Interviewer: The target is a putative gamma-glutamylcyclotransferase from Actinomycetes: MPLFVYGTLCFEEVLGALLGRVPCAEPAALAGWRAAALARRPYPGLVPAPGGLARGCLLRGLTPEECAVLDAFEGAEYTMRAVAVDGGRAARTYVWCGGDVLAEDWDAERYAERVIAAYGR

The starting nanobody is: EVQLVESGGGLVKPGGSLRLSCAASGFTFSYTTMAWFRQAPGKEREFVSKIFGDGSTYYADSVKGRFTISRDNAKNSLYLQMNSLRAEDTAVYYCARFYFRGKELKTIWGQGTLVTVSS

Designer: Nothing here is measured; every structure and every effect on binding is a model's prediction.

Interviewer: How does affinity change with proline in place of the binder's Gly53 and arginine in place of Leu105?

Designer: Predicted affinity falls. Gly53 in CDR2 makes a backbone hydrogen bond with target Gly20, and Leu105 in CDR3 rests against target Val115. The variant cannot be placed reliably, so which substitution hurts is unclear.

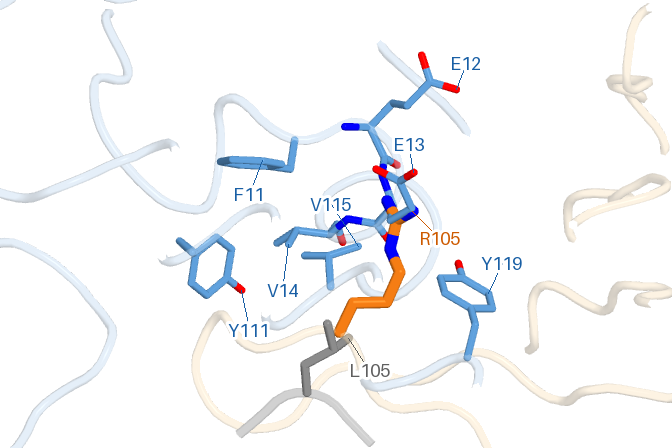
Arginine (orange) in place of Leu105 (gray), overlaid on the earlier pose near target Glu13, Val115 and Tyr119 (blue). These views use one predicted model apiece and draw its polar contacts as dashes; the text counts only contacts that most of the models share.

Interviewer: Is tyrosine in place of Gly53, with isoleucine in place of Lys103, an upgrade?

Designer: No, it's a predicted downgrade, with an uncertain pose. Lys103 in CDR3 lies against target Tyr43 and Phe73 and forms a salt bridge with Glu74, which isoleucine cannot do.

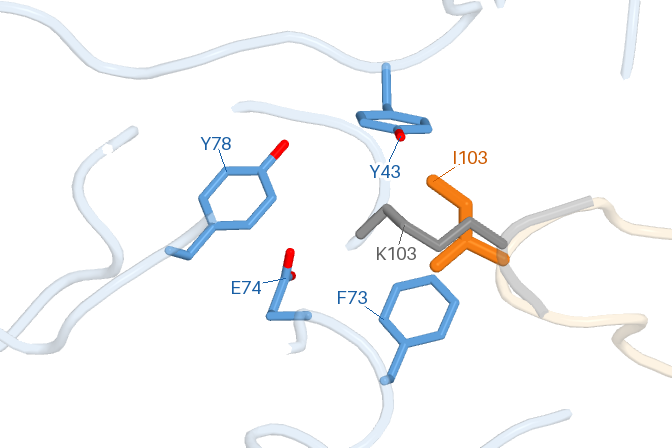
Isoleucine in place of Lys103, overlaid on the earlier pose near target Tyr43, Phe73 and Glu74.

Interviewer: Is affinity gained or lost with tyrosine in place of Phe52 and arginine in place of Tyr58?

Designer: A large gain is predicted, making this the current lead. Both CDR2 side chains now reach target Glu12. Tyr52 hydrogen-bonds to it while keeping the contacts with target Gly16 and Val22. Arg58 forms a salt bridge where tyrosine had no stable contact. Either or both may explain the gain.

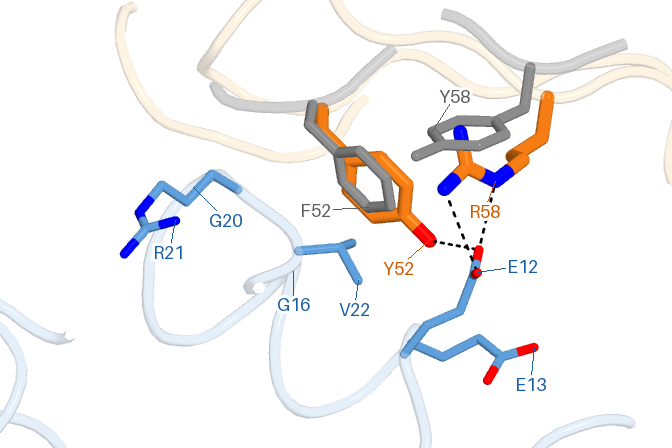
Tyrosine in place of Phe52 and arginine in place of Tyr58, with target Glu12, Gly16 and Val22.

Interviewer: Tell me whether leucine in place of Tyr52 and lysine in place of Arg58 improve affinity.

Designer: No, predicted affinity drops. Leu52 meets target Arg21, neither position holds target Glu12, and the binder's Lys50 loses its salt bridges. Lys58 finds no steady partner despite its positive charge.

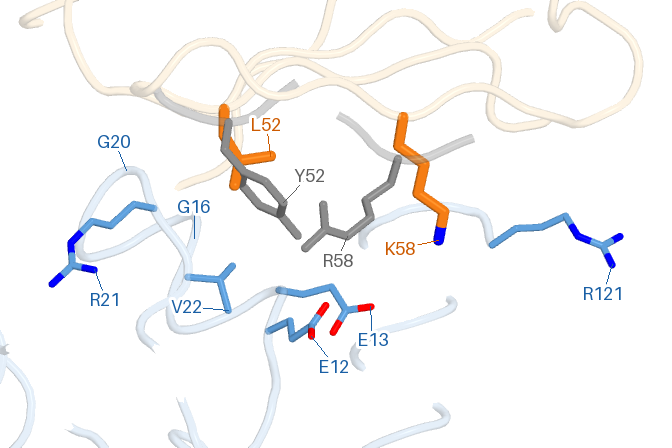
Leucine in place of Tyr52 and lysine in place of Arg58, with target Glu12, Glu13 and Arg21.

Interviewer: Describe the effect of asparagine in place of Tyr31 and phenylalanine in place of Leu105.

Designer: Predicted affinity rises, and this becomes the current lead. Position 31 in CDR1 only grazes target Gly20 either way. In the previous lead Leu105 merely brushes target Glu13 and Ala17, whereas Phe105 settles against target Val115 and Tyr119, plausibly the useful change.

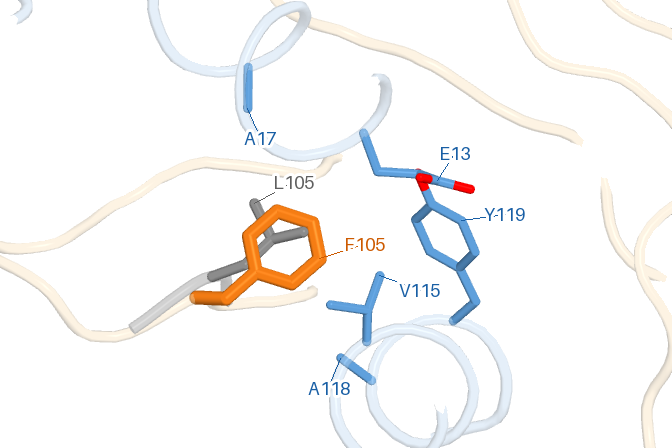
Phenylalanine in place of Leu105, with target Val115 and Tyr119.

Interviewer: Is tyrosine in place of both Arg58 and Phe100 an upgrade?

Designer: No, it's a large predicted downgrade, with no dependable pose. Tyr58 cannot form the salt bridge to target Glu12. Phe100 in CDR3 sits among target Val14, Ala17, Leu18 and Phe73, a nonpolar patch that may suit a hydroxyl poorly.

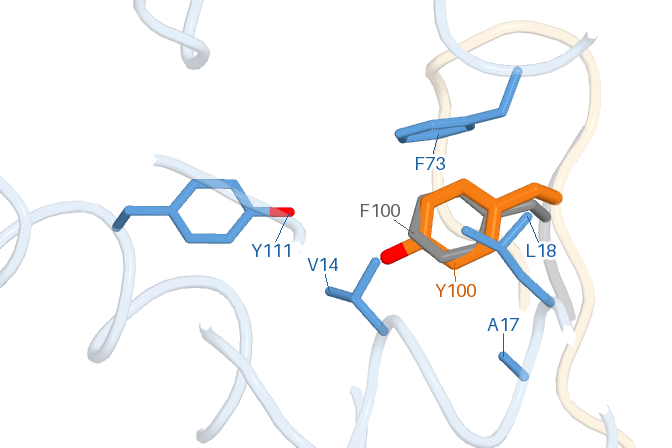
Tyrosine in place of Phe100, with target Val14, Ala17, Leu18 and Phe73.

Interviewer: Assess tyrosine in place of Lys50 with leucine in place of Phe98.

Designer: It is expected to lose much affinity. Position 50 in CDR2 trades its salt bridge with target Glu13 for a hydrogen bond, plus packing on Glu13 and Tyr119. Position 98 in CDR3 leaves target Tyr119 and hardly reaches Ala17.

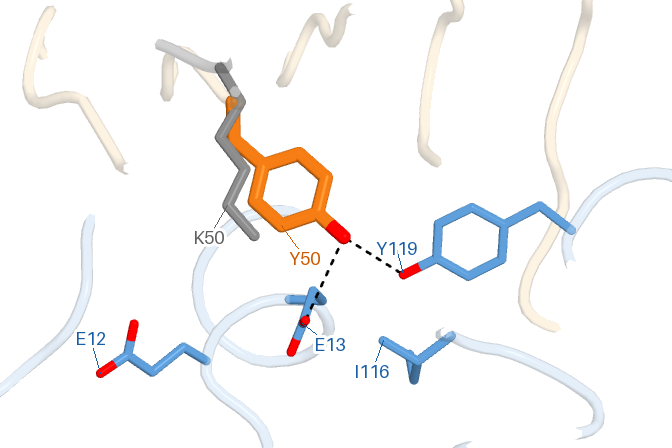
Tyrosine in place of Lys50, with target Glu13 and Tyr119.

Interviewer: Do isoleucine in place of Phe100 and leucine in place of Phe105 improve affinity?

Designer: No, predicted affinity is about steady, so the current lead stays. Ile100 keeps the target's nonpolar patch except Val14, and Leu105 keeps target Tyr119 while exchanging Val115 for Glu13. Smaller hydrophobic side chains seem tolerated.

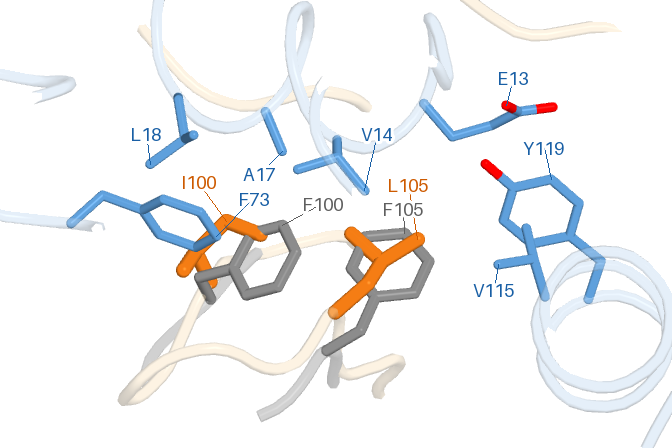
Isoleucine in place of Phe100 and leucine in place of Phe105, with target Leu18, Phe73 and Tyr119.

Interviewer: What happens with serine in place of Asp54 and tyrosine in place of both Arg58 and Phe100?

Designer: Predicted affinity falls sharply, and the pose is unresolved. Asp54 in CDR2 bonds through its backbone to target Gly20 and leans on Arg21. The two tyrosines already fare badly without serine, so its role is unknown.

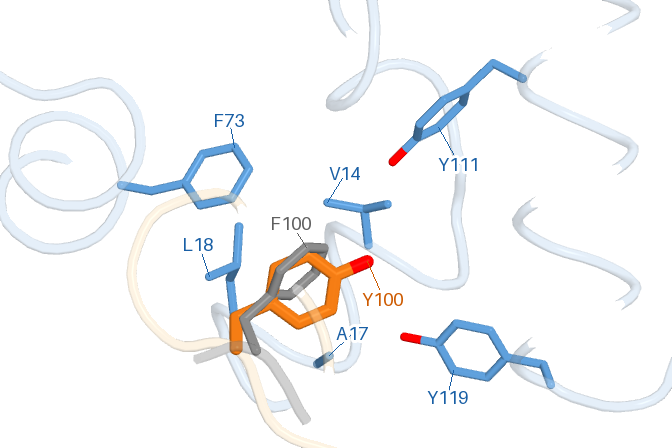
Tyrosine in place of Phe100, with target Leu18, Phe73 and Tyr119.

Interviewer: Is leucine in place of Asp54, with valine in place of Lys103, an upgrade?

Designer: No, it's a steep computed downgrade. Val103 keeps target Tyr43 but loses Phe73 and the Glu74 salt bridge. Leu54 retains the backbone bond to target Gly20 but leaves Arg21, and the binder's Thr33 and Gly53 lose their hydrogen bonds.

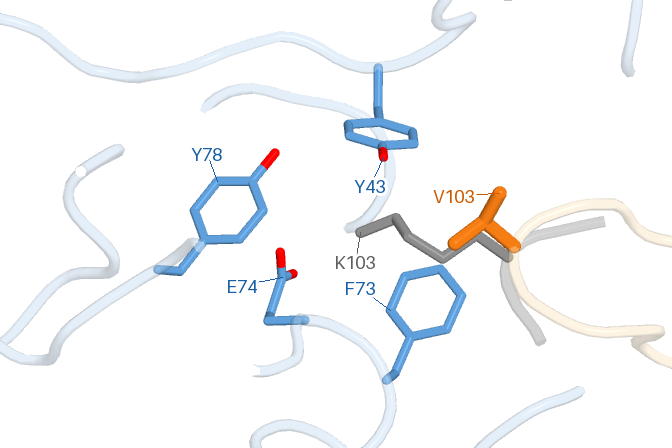
Valine in place of Lys103, with target Tyr43, Phe73 and Glu74.

Interviewer: Assess tyrosine in place of Arg58, leucine in place of Phe98 and isoleucine in place of Phe100.

Designer: A large loss of affinity is expected. Leu98 and Ile100 preserve their packing, and CDR3 even adds contacts. However, both the salt bridge and Tyr52's hydrogen bond to target Glu12 disappear, which suggests the trouble lies in CDR2.

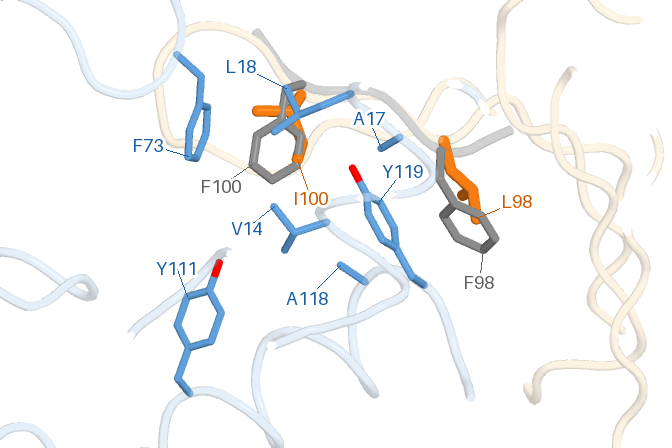
Isoleucine in place of Phe100 and leucine in place of Phe98, with target Leu18, Phe73 and Tyr119.

Interviewer: Tell me whether alanine in place of Gly53 and histidine in place of Phe98 improve affinity.

Designer: No, modelled affinity drops. Ala53 keeps the backbone bond to target Gly20 and adds packing there, while His98 still meets target Tyr119. The contacts don't explain the loss.

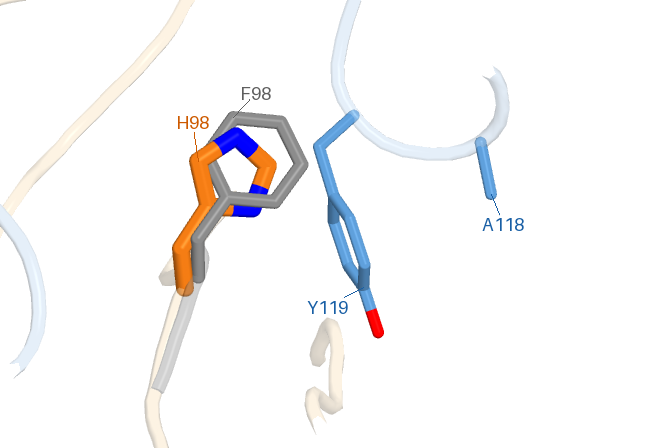
Histidine in place of Phe98, with target Ala118 and Tyr119.

Interviewer: Describe the effect of valine in place of Phe100, leucine in place of Lys103 and tyrosine in place of Phe105.

Designer: Predicted affinity falls steeply, and no reliable pose emerges. Less bulk at the nonpolar patch, no charge for target Glu74 and a hydroxyl near target Val115 could each contribute.

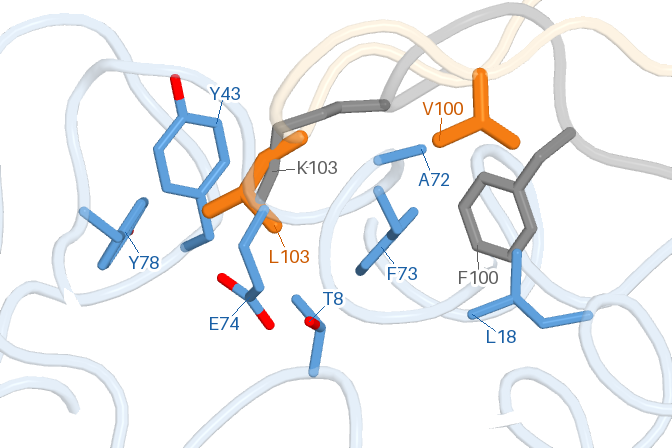
Leucine in place of Lys103 and valine in place of Phe100, with target Leu18, Tyr43, Phe73 and Glu74.

Interviewer: Is leucine in place of both Phe98 and Phe105, with isoleucine in place of Phe100, an upgrade?

Designer: Yes, it's a predicted upgrade and becomes the current lead. All three keep their target partners, and Leu105 adds target Ala118. The binder's Tyr99 gains a backbone hydrogen bond to target Tyr119, and Lys103 packs against target Glu74, though binder Thr33 loses its bond. The other two substitutions alone made little difference, so Leu98 appears to help in their company, perhaps by letting CDR3 settle closer.

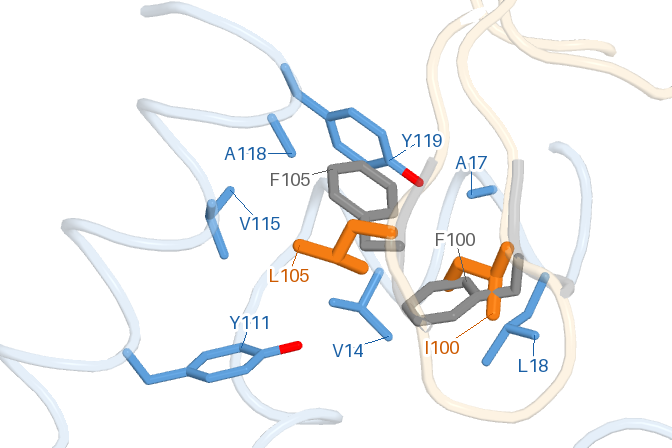
Isoleucine in place of Phe100 and leucine in place of Phe105, with target Val14, Val115, Ala118 and Tyr119.

Interviewer: Is affinity gained or lost with alanine in place of Gly53 and tyrosine in place of Arg58?

Designer: A heavy loss is predicted. Ala53 still bonds to target Gly20, but Tyr58 only skims target Glu12 and Val22. The salt bridge goes, as do the hydrogen bonds from the binder's Tyr52 and Tyr99.

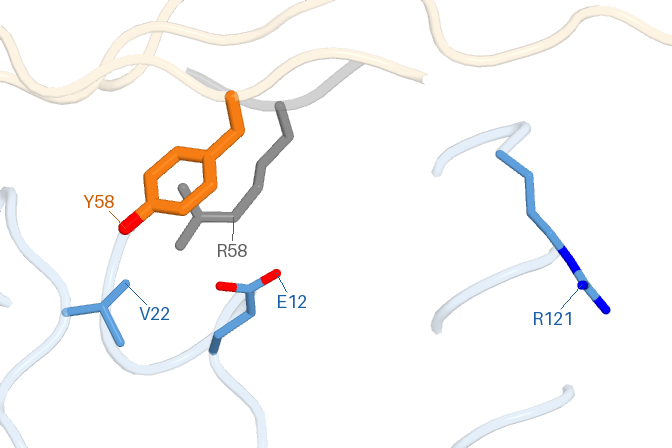
Tyrosine in place of Arg58, with target Glu12, Val22 and Arg121.

Interviewer: Do serine in place of Tyr52 and histidine in place of Arg58 improve affinity?

Designer: No, predicted affinity drops greatly, and the pose is uncertain. Serine is probably too short to reach target Glu12, and mostly neutral histidine is a poor salt-bridge partner.

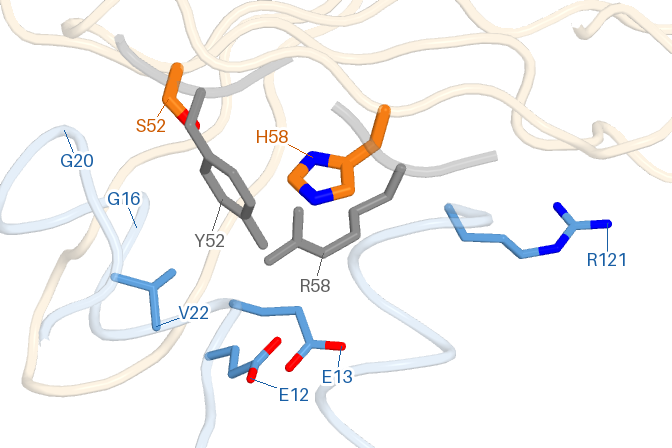
Serine in place of Tyr52 and histidine in place of Arg58, with target Glu12, Gly16 and Val22.

Interviewer: How does affinity change with asparagine in place of Lys50 and threonine in place of Ile100?

Designer: Predicted affinity falls a long way. Asn50 loses target Glu13, although binder Arg58 picks up a salt bridge to it. The smaller, polar Thr100 keeps target Leu18 and Phe73 but gives up Val14 and Ala17. CDR3 also loses its backbone bond to target Tyr119 and its packing on Val115.

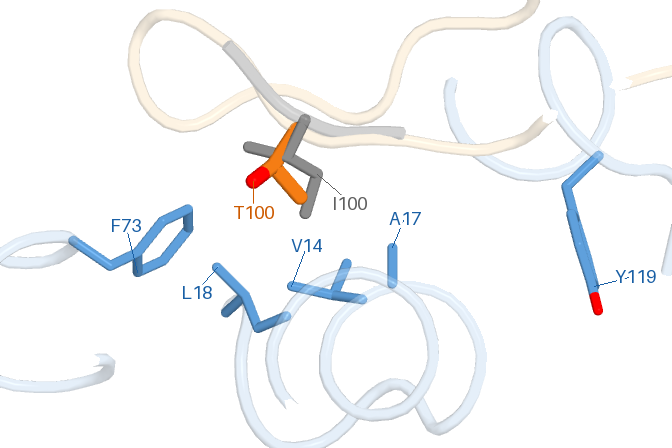
Threonine in place of Ile100, with target Val14, Ala17, Leu18 and Phe73.

Interviewer: Is valine in place of Thr33, with tyrosine in place of Arg58 and glutamine in place of Leu98, an upgrade?

Designer: No, it's a major predicted downgrade, without a trustworthy pose. Thr33 in CDR1 only brushes target Gly16 and Ala17, so the likelier causes are the missing charge at target Glu12 and a polar side chain beside target Tyr119.

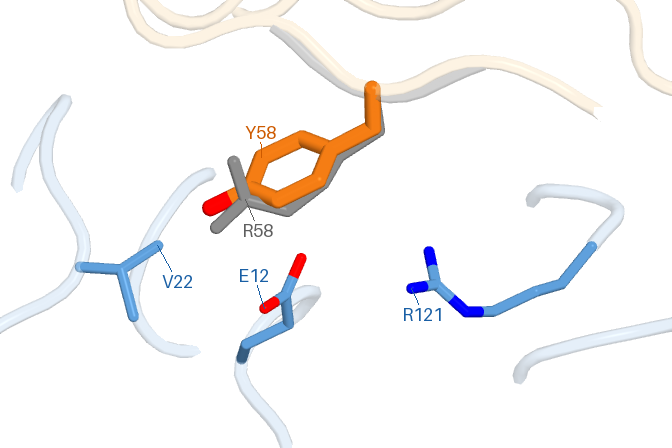
Tyrosine in place of Arg58, overlaid on the earlier pose near target Glu12, Val22 and Arg121.

Interviewer: Which variant ranks best overall?

Designer: The one carrying Asn31, Tyr52, Arg58, Leu98 and Ile100, with position 105 back to leucine. It has a confidently modelled interface and is predicted to bind far better than the start: EVQLVESGGGLVKPGGSLRLSCAASGFTFSNTTMAWFRQAPGKEREFVSKIYGDGSTRYADSVKGRFTISRDNAKNSLYLQMNSLRAEDTAVYYCARLYIRGKELKTIWGQGTLVTVSS

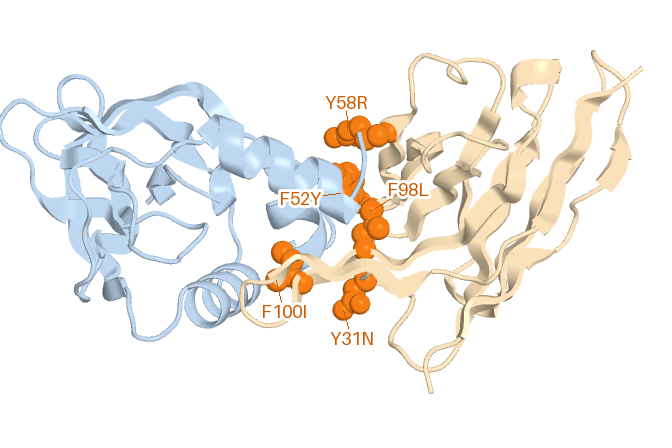
The final complex, with the target pale blue, the binder pale orange and side chains that differ from the start as orange spheres.

Interviewer: What does this target want from a binder?

Designer: The predictions favor partners for its glutamates: binder Arg58 and Tyr52 for target Glu12, Lys50 for target Glu13, and Lys103 for target Glu74. They also favor hydrophobic CDR3 side chains, which need not be aromatic. Ile100 covers target Val14, Ala17, Leu18 and Phe73, while Leu98 and Leu105 meet target Tyr119. Framework Phe37 and Phe47 cover the target's Tyr119 to Arg121, and binder Gly53, Asp54 and Thr107 hydrogen-bond to the target backbone.

The predictions disfavor replacing Arg58 or either lysine, shrinking Tyr52, enlarging Gly53, and putting polar groups at binder positions 98 or 100. Since these substitutions come in combinations, each individual preference remains an inference.